# A nanobody against a Varroa phosphatidylethanolamine-binding protein

The target is a phosphatidylethanolamine-binding protein from the honey bee mite Varroa destructor. Its binding site combines an exposed loop, a helix near the N-terminus and side chains from nearby strands. All structures and outcomes here come from computation, and no affinity has been measured.

Target sequence: MSSIKYHATFLRSVKVLDKCCSWLKQVTGITAVEYPNGFQCALGNILTPTQVRDQPKVSWTAEPGALYTLVMADLDAPCREEPTLKEVKHWVVGNIENGQLDRGETLVGYRGSRPPKNSGLHRYVFLLYKQAGRITFGETPIPSNSREGRFKWKVRDFARKHCLGEPVAGNFYQAEWEPYVDEWKATEGL

Starting nanobody: QVQLQESGGGLVQPGGSLRLSCAASGSISSDYNMGWYRQAPGKQREPVAISLPLGRTFYAEPVKGRFTISRDNAQNKVYLQMNSLKPEDTAVYYCWLFDLERDKNSWGQGTQVTVSS

Predicted complex (target, then binder):
């Protein structure tokens, strides 16, 4: 029963994805999102860009034989008050079989939080969709080291395009700029 | 506005125990997270323990089995029982509240915990 209330709480936290959209009605669980060194998502806790730099483990109770799509997005780009670049896709993996994320089809490579200086906290949401069957996505892949094609995305339009229905589970954390973000950008040359 | 009042920090020997308390007051929604973060000298602020409204809890790996978070929803309080303390637990501990309906974060002023022989 705690999953039902956390489900309603999660839906309120992500309602800004589409304030008029009724398709985001049921998220039945909380995905486990575990970063290296034991850092975890806990429905809006604050983590630093350093703590979420590397790809996390994400787990859920998968139905036998089912395929899943995992989405990670920033809801608050460039800032929460005026999110004109939302949504920013940070990770998208489709056709995940047996809960084995590393064997899924990566459409958008994982890119950790790099929020702008003085933009406050950004919400980074994970959404899990159960697929009706295997999908030929037809999306141009975006590698982990590229920002191109990540901005002004609509998770709802993506879900509708691929007939993903409502998310079945989710989680999120918040993060804000720290000096490491600028050091990271300089190192990558991006 | 939400105000967070922390207490219970101090100096303790390795292997000892402390109990931190935090009381929240002000305009708080019915759904909110409360928890504890810490920041050691020269290190980043990191989550320690988080309590969700219905009692589900999350712990950082270094404190699992030693720290216990508990929550009094009627009084809007959260507690952190810290057992088997180690020098590595030395940090400023911050109470944190996230209002899930308003998407608003609130922080306490911090309380020092020092574990030293």
């Amino acid at each position: 029963m705690s999953s039902i209330k956390y489900h309603a709480t999660f839906l309120r936290s992500v309602k800004v994805l589409d304030k008029c959209c009724s398709w985001l009605k049921q998220v039945t669980g909380i995905t486990a999102v575990e970063y290296p060194n034991g850092f975890q998502c806990a429905l809006g806790n604050i983590l630093t860009p350093t703590q979420v730099r590397d790809q996390p483990k994400v787990s859920w109770t998968a139905e036998p034989g089912a395929l899943y799509t995992l989405v990670m997005a920033d809801l608050d780009a460039p800032c929460r008050e005026e999110p004109t670049l939302k949504e920013v896709k940070h990770w998208v993996v489709g056709n995940i079989e047996n809960g084995q994320l590393d064997r899924g089809e990566t459409l958008v490579g994982y890119r950790g939080s790099r929020p702008p200086k003085n933009s406050g906290l950004h919400r980074y949401v994970f959404l899990l969709y159960k697929q009706a069957g295997r999908i030929t996505f037809g999306e141009t892949p975006i590698p982990s080291n590229s920002r191109e094609g990540r901005f002004k995305w609509k998770v709802r339009d993506f879900a509708r395009k691929h007939c993903l229905g409502e998310p079945v589970a989710g989680n999120f954390y918040q993060a804000e700029w720290e000096p490491y973000v600028d050091e990271w950008k300089a190192t990558e040359g991006l | 506005q939400v105000q967070l009042q922390e207490s219970g920090g101090g100096l303790v020997q390795p292997g000892g125990s402390l109990r931190l308390s935090c009381a929240a007051s002000g305009s708080i929604s019915s759904d909110y997270n409360m928890g504890w973060y810490r920041q050691a000298p020269g290190k980043q602020r990191e989550p320690v323990a988080i309590s969700l409204p219905l009692g589900r809890t999350f712990y950082a790996e270094p404190v699992k089995g030693r720290f216990t978070i508990s929550r009094d929803n009627a009084q809007n309080k959260v507690y952190l029982q810290m057992n088997s303390l180690k020098p590595e637990d030395t940090a400023v501990y911050y109470c944190w509240l996230f209002d899930l309906e308003r998407d608003k974060n609130s922080w306490g002023q911090g309380t020092q915990v020092t574990v030293s022989s």

Numbering is sequential along each chain, with no antibody scheme applied. Each trial mutates the template, meaning the best nanobody so far, and is compared with it.

## The N-terminal helix and the Leu43 region

Should D31E + F98Y + E101R be made, recognition of the target is predicted to improve. In CDR1, Asp31 forms a salt bridge with target Arg12, whereas Glu31 only grazes target Thr9. In CDR3, Tyr98 keeps the phenylalanine's contacts with target Gly44, Phe172 and Gln174, and Arg101 brings a positive charge near target Arg12, where Glu101 has no stable partner. Binder Leu52 also gains contact with target Leu43, while binder Gln44 loses its hydrogen bond to target Thr48. These contacts do not readily explain the gain. All three mutations enter the template.

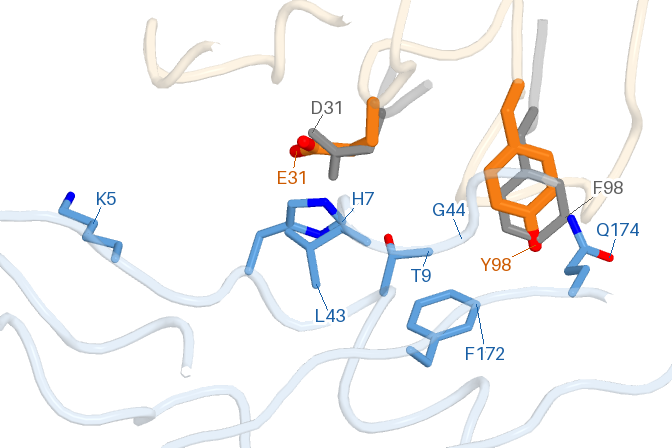
F98Y and D31E near target Thr9, Gly44, Phe172 and Gln174, with old side chains gray, new ones orange and target residues blue. Throughout, dashed lines are the polar contacts of just the one model drawn; only those that persist from model to model count as bonds in the text.

Scoring N33S + R56L suggests much poorer binding. In the template, Asn33 of CDR1 hydrogen-bonds to the backbone of target Leu43, and Arg56 of CDR2 brushes target Ile4, Thr28 and Ile30. The variant cannot be placed reliably on the target, and either mutation could be responsible.

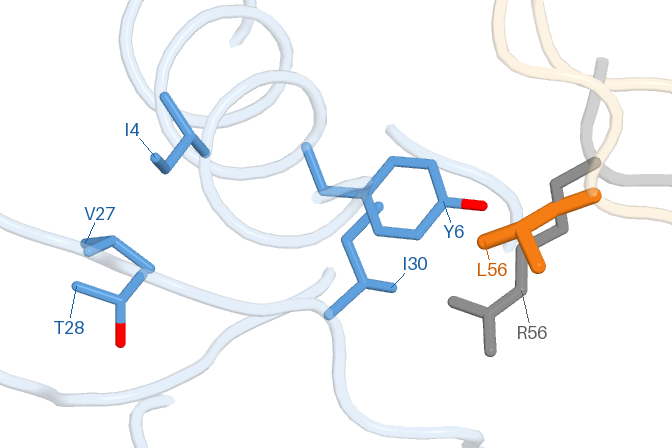
R56L beside target Ile4, Thr28 and Ile30.

Were the binder to take on E31Y + L52Y, the predicted result would be a large loss of binding. Glu31 hardly reaches target Thr9, but Leu52 in CDR2 rests against target Leu43. No dependable model of the complex emerges, though a tyrosine ring may be too bulky for position 52.

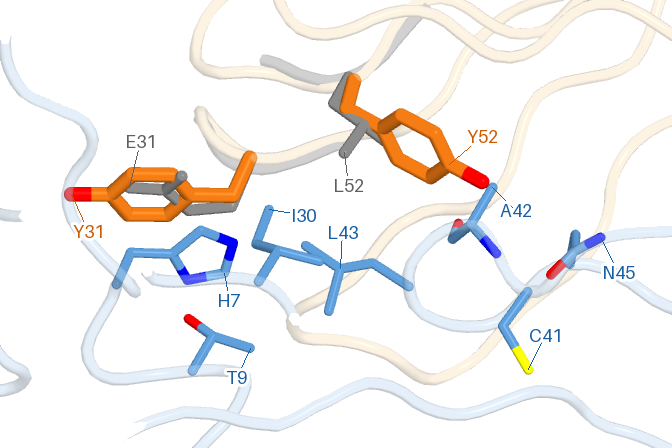
L52Y and E31Y, overlaid on the template's pose, near target Thr9, Ala42 and Leu43.

With R56L + R102K, recognition is expected to deteriorate sharply, and the binding mode is again uncertain. Arg102 in CDR3 has no lasting target contact, and lysine preserves its charge. Suspicion therefore falls on Leu56, although the faint contacts of Arg56 do not explain so large a drop.

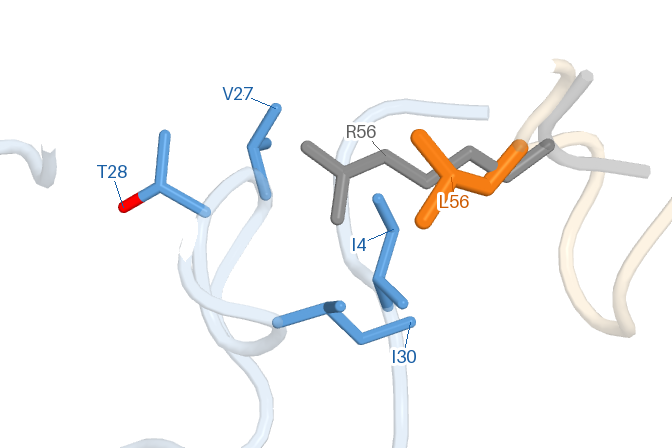
R56L, overlaid on the template's pose, near target Ile4, Val27, Thr28 and Ile30.

Scoring N33S + L52A suggests better binding. Ser33 gives up the asparagine's backbone hydrogen bond and only skims target Leu43, while Ala52 still contacts that leucine. Binder Gln44 regains its hydrogen bond to target Thr48 and settles against it. Smaller side chains may let the nanobody seat more comfortably. Both mutations join the template, and the tolerance of Ser33 here casts further suspicion on R56L.

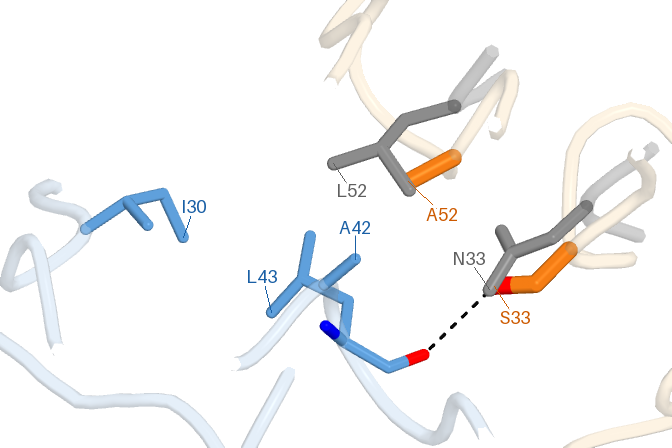
L52A and N33S near target Ile30, Ala42 and Leu43.

## Along the loop from Gln40 to Asn45

Were the binder to adopt F58L + L100S, binding would be predicted to weaken greatly. Phe58 in CDR2 lies across target Gln40, Ala42 and Leu43, and Leu100 in CDR3 meets target Cys21 and Phe172. The variant has no trustworthy pose, perhaps because both replacements offer less nonpolar surface.

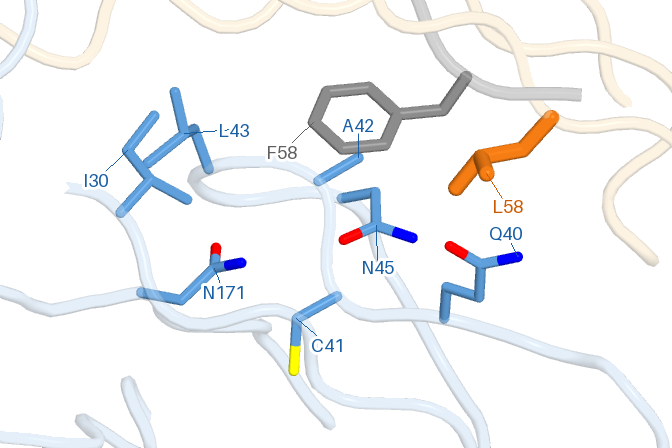
F58L beside target Gln40, Ala42 and Leu43.

Should F58K + W96H be made, predicted recognition falls steeply. A flexible, charged chain replaces the ring at 58, and a smaller, more polar ring replaces Trp96 of CDR3, which covers target Gly44 and Asn45. The new contacts cannot be established, but broad aromatic faces plausibly suit this loop better.

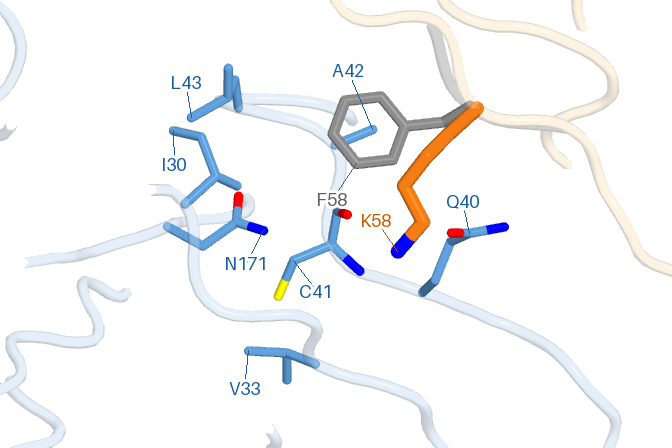
F58K, overlaid on the template's pose, near target Gln40, Ala42 and Leu43.

Scoring A52Y + R56L suggests far poorer binding, with no reliable placement. In the template, Ala52 contacts target Leu43 and Arg56 now leans on target Ile30. Tyr52 and Leu56 have each appeared in earlier large losses, so this pairing cannot separate their effects.

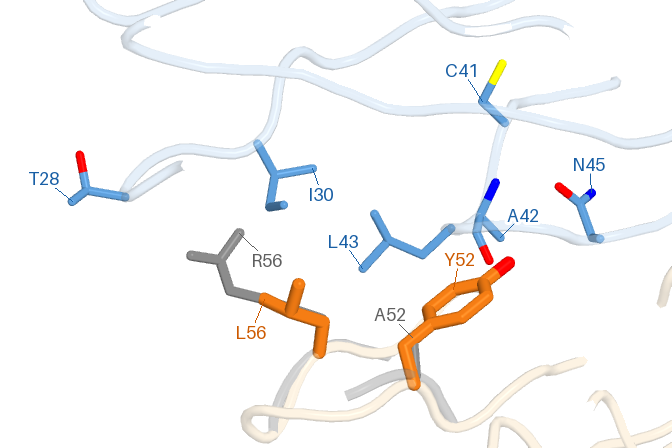
R56L and A52Y, overlaid on the template's pose, near target Ile30, Ala42 and Leu43.

Were I50V + Y98N introduced, a large loss of binding would be expected. Valine shortens Ile50, the CDR2 residue against target Ala42 and Asn45. Asparagine removes the ring that spans target Gly44, Phe172 and Gln174. The pose is unresolved, and reduced packing at either position could be the cause.

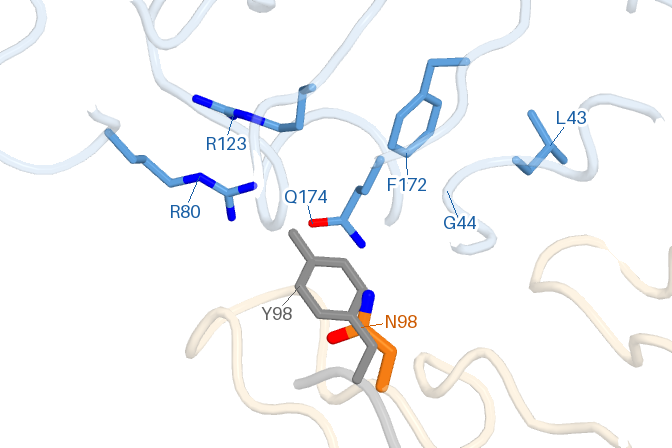
Y98N near target Gly44, Phe172 and Gln174.

## The arginine pair and the flanks of the loop

Should D103I + N105Y be made in CDR3, recognition is predicted to deteriorate markedly. Asp103 forms a salt bridge with target Arg123 and a backbone hydrogen bond with target Arg80, while Ile103 scarcely reaches either. Tyr105 keeps contact with target Ile46 and adds target Leu121, but lacks the asparagine's hydrogen bond to target Gln174. The added nonpolar contact apparently cannot repay the lost polar ones.

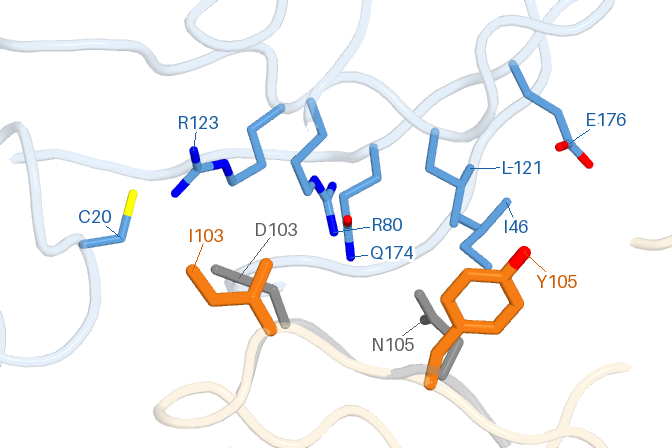
D103I and N105Y among target Ile46, Arg80, Leu121, Arg123 and Gln174.

Scoring R56I + F58Y suggests better binding. Where Arg56 rests only on target Ile30, Ile56 also reaches target Ala42 and Leu43. The ring at 58 leaves those two residues to lie on target Phe39 and Gln40. Binder Trp96 gains target Ile46 and binder Leu100 gains target Thr9, while binder Gln44 and Pro47 lose target Thr48 and Leu47, respectively.

The two mutations may work together, with isoleucine covering the nonpolar patch that the ring vacates. Since every Leu56 variant fares badly, hydrophobicity alone seems insufficient, and side-chain shape or the accompanying tyrosine may matter. Both mutations pass into the template.

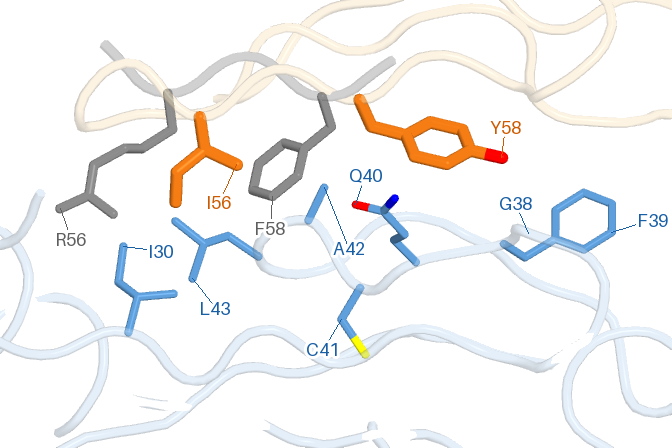
F58Y and R56I along target Ile30, Phe39, Gln40, Ala42 and Leu43.

Were the binder to take on D103Q + N105L, the modelled result would be a large loss of binding. Asp103 now forms salt bridges with both target Arg80 and Arg123, which neutral Gln103 only brushes. Leu105 contacts target Ile46 but cannot hydrogen-bond to target Gln174. Binder Leu100 moves from target Thr9 to Leu43 and Phe172, and binder Leu54 gains target Ile30. Polarity without charge seems inadequate at 103, though Leu105 may share the blame.

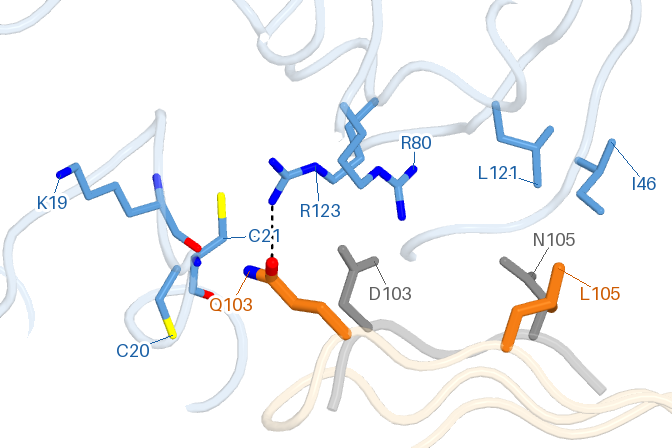
D103Q and N105L near target Ile46, Arg80 and Arg123.

Should W96Y + L100Q be made, predicted recognition drops sharply. Tyr96 keeps target Ile46 and hydrogen-bonds to the backbone of target Gly44, but loses the tryptophan's packing over Gly44 and Asn45. Gln100 contacts target Val16 in place of Thr9. Binder Leu54 gains target Ile30, and binder Arg101 no longer sits near target Arg12. A new hydrogen bond and less charge repulsion apparently do not offset the altered packing.

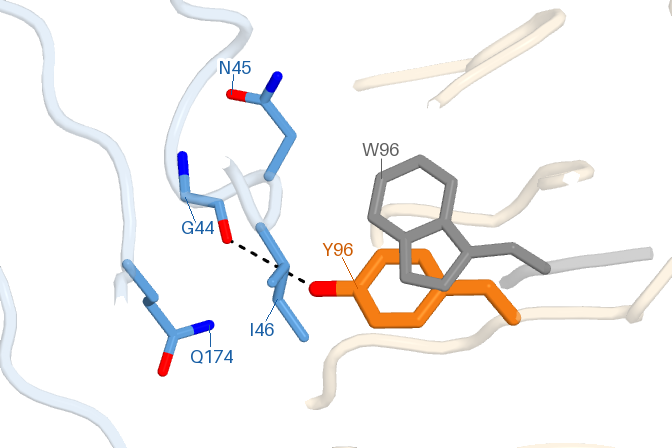
W96Y beside target Gly44, Asn45 and Ile46.

Scoring I56E + D103W suggests much poorer binding. Glu56 retains target Ile30 but loses Ala42 and Leu43. Trp103 lies against target Arg123, with neither salt bridge surviving. Binder Glu46, Pro47 and Ile50 gain loop contacts, while binder Trp96 loses target Ile46. The likely problem is a double mismatch, with charge added at a nonpolar patch and removed beside the arginines.

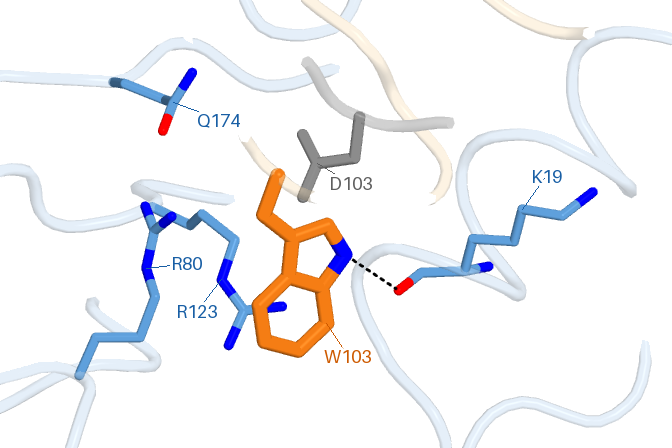
D103W near target Arg80, Arg123 and Gln174.

Were Y98L + D103T introduced, binding would be expected to weaken greatly. Leucine lacks the flat ring that covers target Gly44, Phe172 and Gln174, and threonine lacks the charge that pairs with target Arg80 and Arg123. No credible pose is found, so neither loss can be singled out.

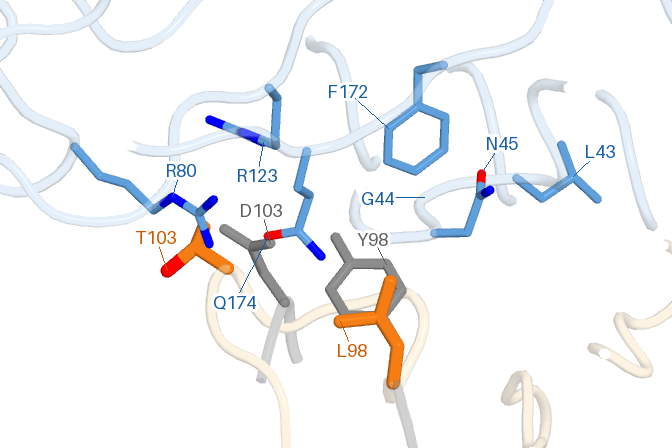
D103T and Y98L, overlaid on the template's pose, near target Gly44, Arg80, Arg123 and Phe172.

## The interface as a whole

The best design carries D31E + N33S + L52A + R56I + F58Y + F98Y + E101R. Its interface is modelled with confidence, and it is predicted to bind far better than the starting nanobody.

Final nanobody: QVQLQESGGGLVQPGGSLRLSCAASGSISSEYSMGWYRQAPGKQREPVAISAPLGITYYAEPVKGRFTISRDNAQNKVYLQMNSLKPEDTAVYYCWLYDLRRDKNSWGQGTQVTVSS

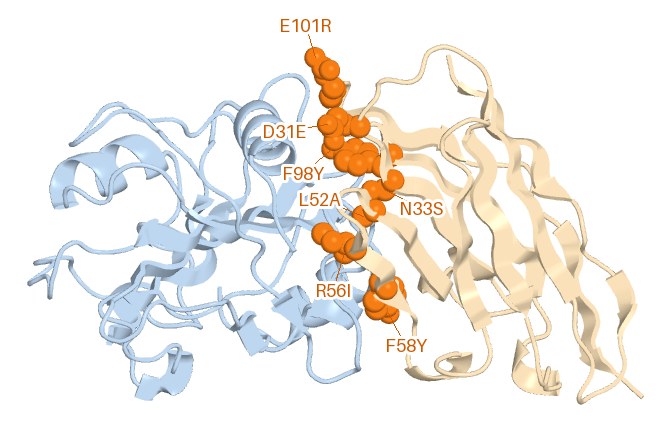
The final complex, with the target pale blue, the binder pale orange and side chains that differ from the start shown as orange spheres.

Because mutations are always tested in groups, preferences at single positions remain inferences. The predictions favor aromatic coverage of the target's loop: binder Tyr58 on Phe39 and Gln40, binder Trp96 across Gly44 to Ile46, and binder Tyr98 between Gly44, Phe172 and Gln174. Throughout, the framework residues Tyr37 and Trp107 remain unmutated, and they flank target Ile46 in the best design.

The favored nonpolar side chains are Ile56 on the target's Ile30, Ala42 and Leu43, Ile50 on its Asn45, and Leu100 on its Thr9. The favored polar ones are Asp103, whose charge matches target Arg80 and Arg123, and Asn105, which hydrogen-bonds to target Gln174. Small residues suit binder positions 33 and 52.

The predictions argue against tyrosine at 52, leucine or glutamate at 56, nonaromatic residues at 58 or 98, smaller rings at 96, polar residues at 100, hydrophobic residues at 105 and any loss of the negative charge at 103.